Reading a nanobody interface with a Haloarcula DUF7344 protein, edit by edit

The target, a DUF7344 domain-containing protein from Haloarcula: MDQHEQPAETSGLPSERLDTLLRALAAEPRRIIYIYLAEHDSATVTELTDVVVGWVKARGRDADACNWDDTRTALHHRHLPVLDDAGIVTYDADQQTATLASLPPSTIEILATITDLDRAEADHEH

The starting binder, a 120-residue nanobody: EVQLVESGGGLVQPGGSLRLSCAASGFTISDNPNSWVRQAPGKGLEWIGKIEDDGDISYNPSLKSLVTISRDNSKNTLYLQMNSLRAEDTATYYCATPIPDRGGSQDMYWGQGTTVTVSS

Folding the sequences together gives this model.
């Protein structure tokens, strides 16, 4: 017996949904968080901070912009709430744990497309 | 001044075990939380786990059954024990430690990494 329990994104204008996803992923830390959670499902803020700082350092770009405390503060107060508001993650602020949301297949395809360049750049070094 | 130097990497057969070391100098390792992370070829960073200054340990749930973090304060050294290794555990392994600057804000320090290759 298959029950339809998905309340779905019946907020239905595809352009509004696309705009929401694009705005949510307009910052590199949020894209890194999505890529990580797409593979690992859940992570604490501490874990994500190590990952985000490490990702930026591996690219050799802007080490000064990736101070650990500044990154942790931004994840907790801004990046994870923005991803939560967009429905991409569920952020438990009390436990400081983020979990990948249950996402429709079409949303997963859009997010994968948006983050494809970040995945390719993870392999490149200058 | 501050240095973290990983060692103990190498070639290991599937199913094998390996212990990695991270020797710290210029600071006391037990005064700070310490993390292990890894990067497989062609992939992003993967967090392995962290030991807090009070000794509390947390692990990536995907890896928890395969790894053990420990610290020997008399040697100022962090360890990562890995068991039942598989080809997908092939990676460069890094230790990392946030250390407060004079303003109390923490900067992250990383080792150079040690490479583990799991291959038959």

The site is mostly helical and rich in acidic side chains. One stretch of the target presents T46, E47 and D50, then V53, G54 and K57. Another runs from C66 through the loop residue N67 into a helix carrying W68, D69, D70 and R72. The target's Y36, E39, H40, A122 and D123 also belong to the site.

Every structure and binding outcome here is a prediction, with no measurement behind it. Residues are numbered sequentially along each chain, not by an antibody scheme. Edits are always to the binder, and each variant is built from and compared with the parent sequence, meaning the best design so far.

Variant 1. If a variant with K50A and G104F were built, would it beat the parent sequence at binding the target? Result: Probably not; it is predicted to fall short. The edits remove a positive charge from CDR2 and replace a flexible CDR3 glycine with an aromatic ring. Losing a lysine could be costly against an acidic target, but neither design settles into a reliable pose, so contacts cannot explain the drop.

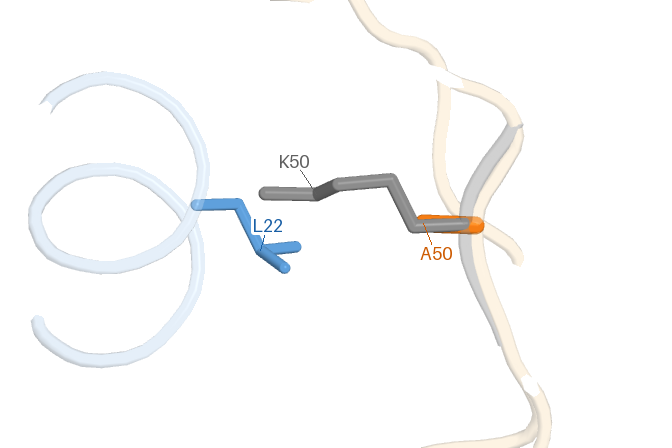
K50A near target L22, with the old binder laid onto the new pose and the old side chain in gray, the new one in orange and the target residue in blue. These views use one predicted model apiece and draw its polar contacts as dashes; the text follows the consensus of the predictions, so the two can differ.

Variant 2. Is the variant with S105Y and Q106L a weaker or stronger partner for the target? Result: Weaker, the prediction suggests. Two polar CDR3 residues give way to a bulky tyrosine and a greasy leucine. The binder's placement remains uncertain, and the effects of the two edits cannot be separated. Neither is kept.

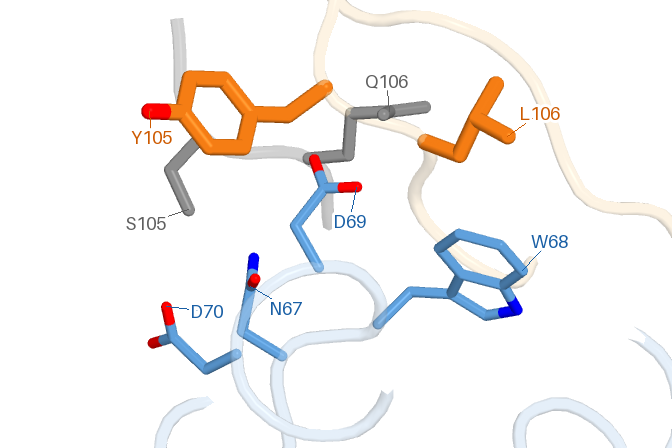
S105Y and Q106L beside target N67, W68, D69 and D70.

Variant 3. Is K50H a favourable change for binding the target? Result: No, it is computed to be unfavourable. Histidine is shorter than lysine and mostly uncharged at neutral pH, so this CDR2 position may lose some attraction to the acidic surface. Without a trustworthy pose, that is only a guess. The starting design remains the parent sequence.

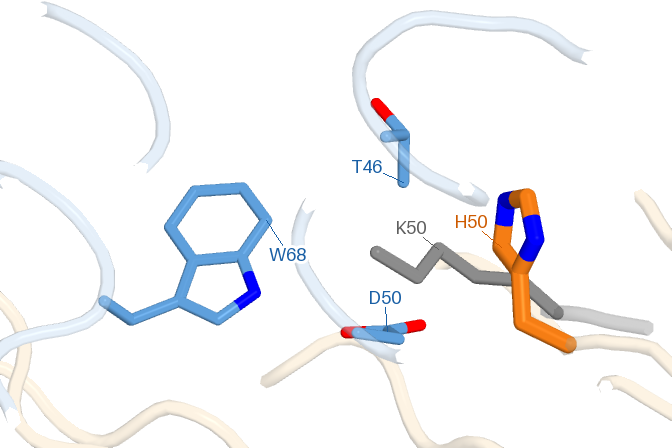
K50H with target T46, D50 and W68.

Variant 4. Does P98A improve or worsen binding to the target? Result: It improves predicted binding by a wide margin. With proline at the base of CDR3, the binder has no dependable pose. With alanine it has one, and A98 rests against target W68. Proline restricts the backbone and lacks an amide hydrogen, so alanine may let the loop take a more suitable shape while offering a methyl group to the tryptophan ring. P98A joins the parent sequence.

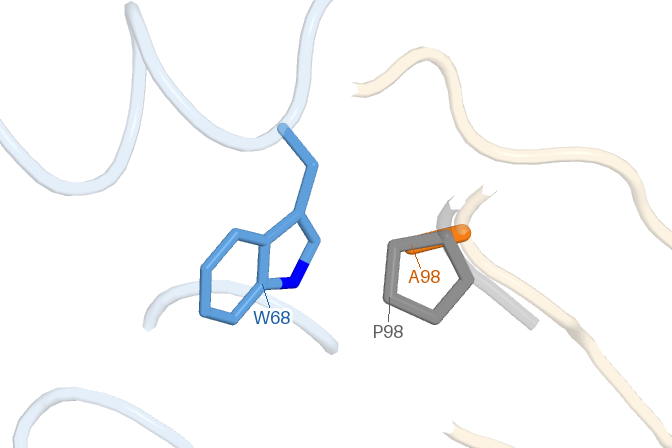
P98A next to target W68.

Variant 5. Do S35D and D107P together help or hurt? Result: They hurt predicted binding badly. In the parent sequence, S35 in CDR1 hydrogen-bonds to target D50, while D107 in CDR3 touches target A65 and hydrogen-bonds to target N67. The variant can no longer be placed with confidence. An aspartate at 35 would face another negative charge, and a proline at 107 could distort the loop, so either might be responsible. Both are dropped.

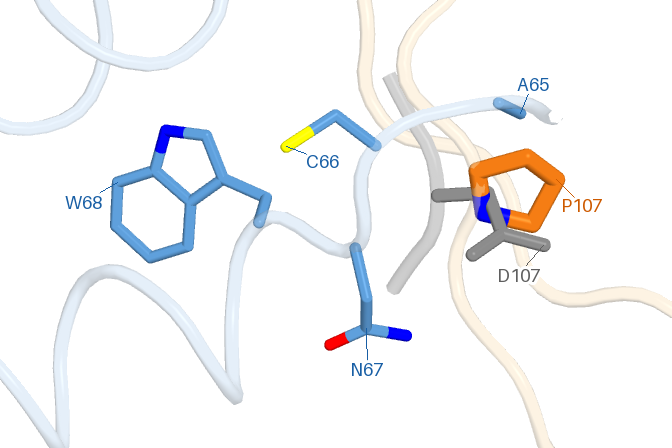
D107P with target A65, C66, N67 and W68, the variant laid onto the earlier design's pose.

Variant 6. Is the S105F variant better, worse or tied? Result: Far worse in predicted binding. S105 in CDR3 makes a hydrogen bond to target N67, whereas phenylalanine only grazes target N67 and D69. A large ring with no hydrogen-bonding group seems a poor match for this polar patch. The parent sequence keeps its serine.

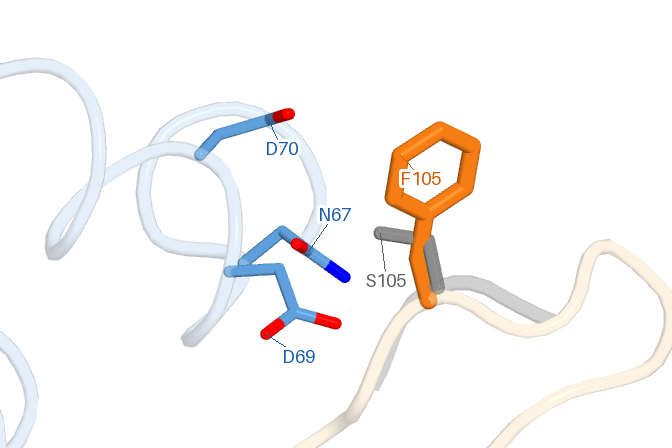
S105F beside target N67, D69 and D70.

Variant 7. Would a variant carrying A98M and M108I beat the parent sequence at binding the target? Result: Probably not; it is expected to fall far short. Before these CDR3 edits, A98 lies against target W68, and M108 contacts target D50, V53 and W68 while its backbone bonds to that of target C66. Afterwards no reliable pose emerges. Methionine may crowd the space that alanine fits, or branched isoleucine may disturb the backbone, but the pair leaves the cause open. Neither carries forward.

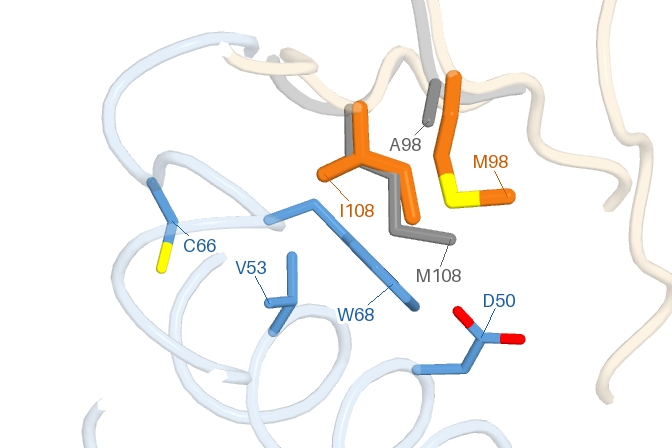
A98M and M108I among target D50, V53, C66 and W68.

Variant 8. Does D56N make the binder a weaker or stronger partner? Result: Apparently neither; predicted binding is about the same. This CDR2 position makes no lasting contact with the target as either aspartate or asparagine, which probably explains why removing its charge matters so little. The parent sequence is unchanged.

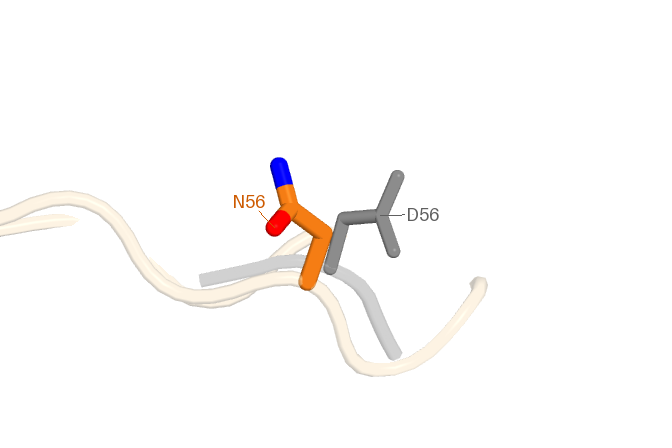
D56N, with no target residue close enough to be drawn.

Variant 9. Would D107G count as a favourable change for binding? Result: No, it is predicted to be strongly unfavourable. The CDR3 aspartate sits against target A65 and hydrogen-bonds to target N67. Glycine gives up both interactions and merely brushes target C66, and its flexibility may also loosen the loop. Even on an acidic target, an acidic side chain can apparently be useful when it has a neutral polar partner. D107 stays.

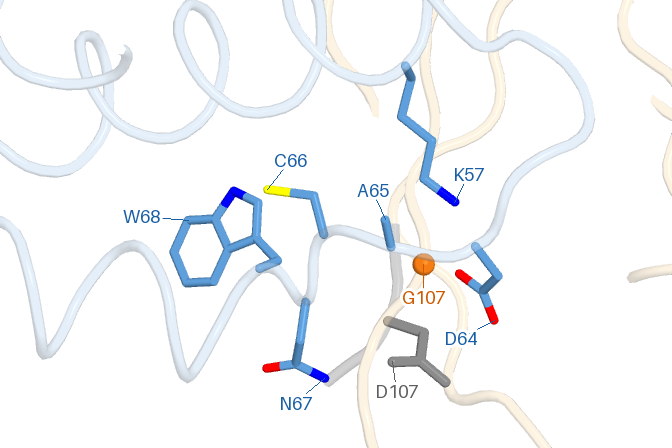
D107G with target K57 and the stretch from D64 to W68.

Variant 10. Do K50R and P100K improve or worsen binding to the target? Result: They worsen the computed binding. K50 in CDR2 leans on target T46 and forms a salt bridge with target D50. Arginine preserves both and also reaches target W68. Position 100 in CDR3 has no persistent target contact before or after. These contacts do not explain the loss, which could come from either edit, and both are left behind.

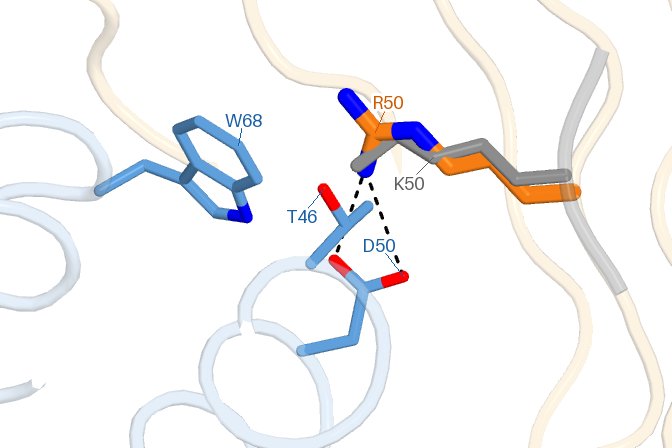
K50R with target T46, D50 and W68.

Variant 11. Does pairing S35Q with K50S help or hurt? Result: It hurts, with a large fall in predicted binding. Both original residues engage target D50, S35 through a hydrogen bond and K50 through a salt bridge, and the variant has no convincing pose. Serine at 50 cannot supply the charge, and glutamine at 35 may be too long. This suggests that target D50 is an anchor, though it isolates neither edit. The parent sequence stands.

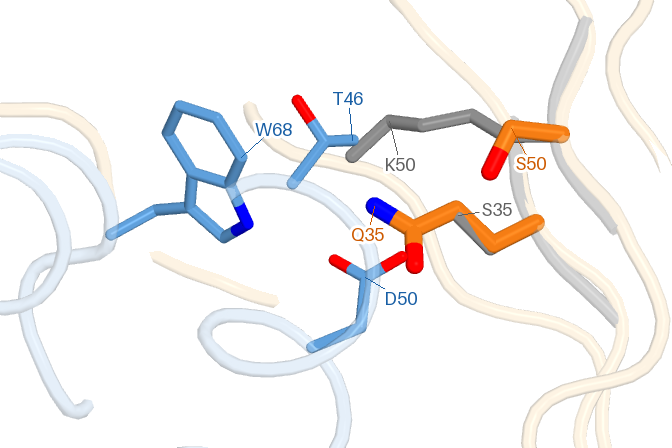
S35Q and K50S near target T46, D50 and W68, the variant laid onto the earlier design's pose.

Variant 12. Which label fits the M108S variant: better, worse or tie? Result: Better, according to the prediction. Methionine at this CDR3 position touches target D50, V53 and W68 and has a backbone hydrogen bond to target C66. Serine retains only the W68 contact among these, but gains a hydrogen bond from its backbone to target K57. The smaller residue may let this end of the loop settle more comfortably. M108S joins P98A in the parent sequence.

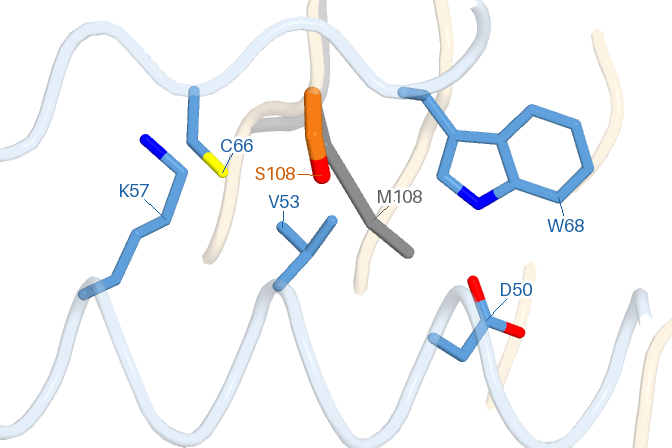
M108S among target D50, V53, K57, C66 and W68.

Variant 13. If the Q106T variant were built, would it outdo the parent sequence? Result: Probably not; its predicted binding is much weaker. The backbone of Q106 in CDR3 hydrogen-bonds to target N67 and D69 and pairs with the backbone of target W68 and D69. Threonine keeps most of this network, still lies against D69 and even adds a side-chain hydrogen bond to it, but loses the backbone pairing with that residue. That main-chain link may be worth more than its replacement. The edit is not kept.

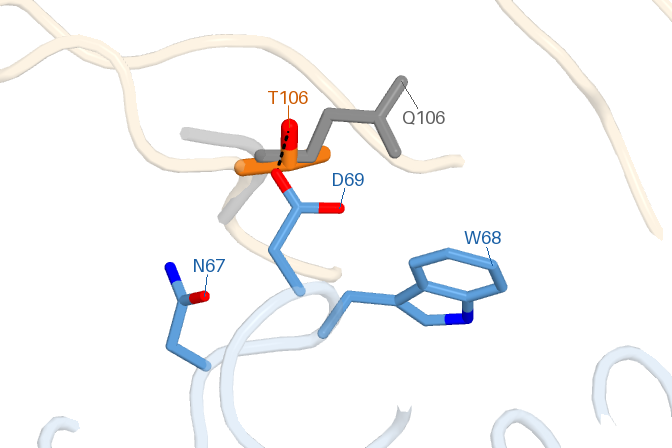
Q106T beside target N67, W68 and D69.

Variant 14. Is the variant with E52L and S105N a weaker or stronger partner? Result: Apparently neither; the two designs are predicted to be about even. Position 52 in CDR2 has no steady hold on the target with either side chain. At 105, asparagine gives up serine's hydrogen bond to target N67, but makes one to target D70 and rests against target D69. One polar contact plausibly makes up for the other. Neither edit is adopted.

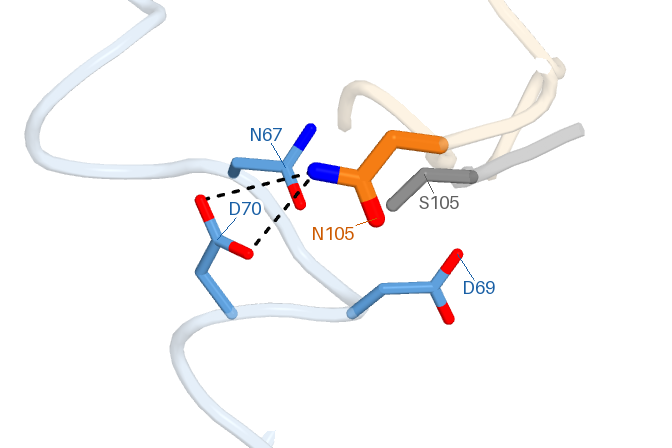
S105N with target N67, D69 and D70.

Variant 15. Are D101G and Q106R, taken together, a favourable change? Result: Yes, the prediction is favourable. Both lie in CDR3, where D101 only skims target N67 and glycine has no lasting contact. R106 preserves glutamine's backbone network, adds contact with target W68 and forms a salt bridge with target D69, although it also comes near the positive charge of target R72. The new contacts offer a plausible explanation, but the glycine could contribute by relaxing the loop or removing a negative charge. Both edits enter the parent sequence.

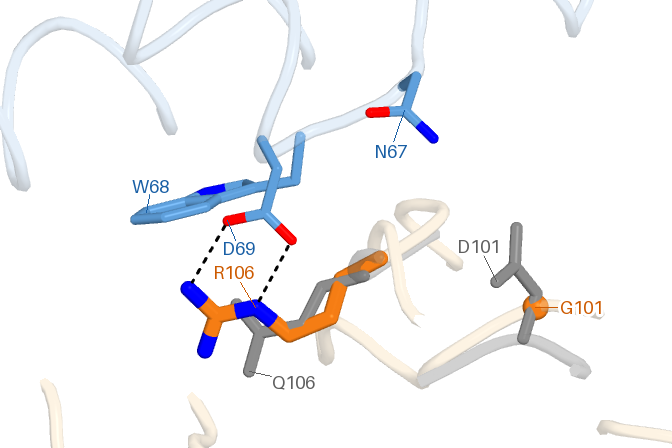
D101G and Q106R with target N67, W68 and D69.

Variant 16. Does R106H improve or worsen binding to the target? Result: It worsens modelled binding. Histidine still touches target D69, but a hydrogen bond replaces the salt bridge, and the packing against target W68 disappears. As with threonine, the backbone pairing with target D69 is lost too, which supports the idea that this link matters. Arginine stays.

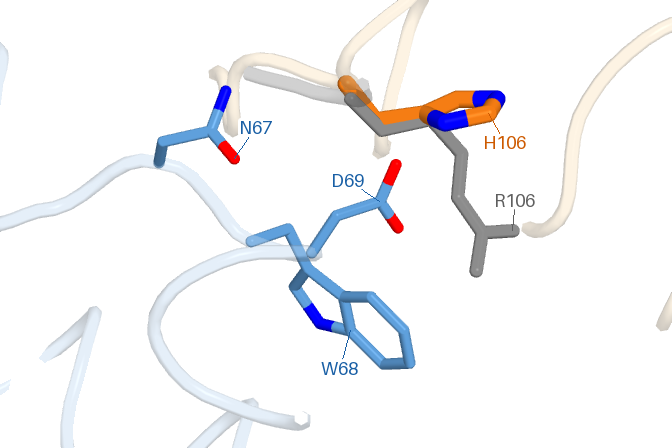
R106H beside target N67, W68 and D69.

The best design overall is variant 15, which carries P98A, D101G, Q106R and M108S. It is predicted to bind far better than the starting design, with a confidently modelled interface.

Its sequence: EVQLVESGGGLVQPGGSLRLSCAASGFTISDNPNSWVRQAPGKGLEWIGKIEDDGDISYNPSLKSLVTISRDNSKNTLYLQMNSLRAEDTATYYCATAIPGRGGSRDSYWGQGTTVTVSS

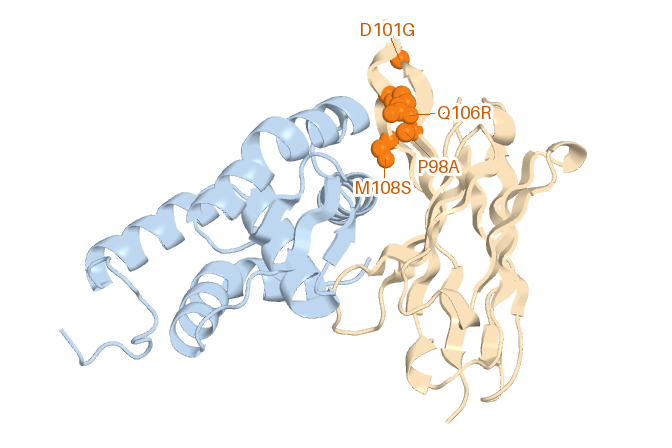
The whole final complex, with the target in pale blue, the binder in pale orange and the side chains that differ from the start as orange spheres.

So what does this target want from a binder? The predictions favor a CDR3 that fits closely around target N67, W68 and D69. That means a small alanine at binder position 98, and serine in preference to methionine at 108, both against target W68. Position 107 does best with its aspartate bonded to target N67, and 105 suits a compact polar residue, serine or apparently asparagine. Position 106 favors a residue that preserves the backbone pairing with target W68 and D69, as glutamine and arginine do, with arginine adding a salt bridge.

Beyond CDR3, the predictions favor keeping binder S35 and K50 as hydrogen-bonding and positively charged partners for target D50. The framework also takes part, although no variant tests it. Binder W47 engages target Y36, E47 and D50, binder L45 and W110 cover target G54, and binder K43 forms a salt bridge with target E39.

The single changes to avoid, on these predictions, are histidine at 50, proline at 98, phenylalanine at 105, threonine or histidine at 106, and glycine at 107. Paired edits also cast doubt on a bulky residue at 98 and on an acidic or longer one at 35. Positions 52 and 56, which lack steady target contacts, appear to offer little either way.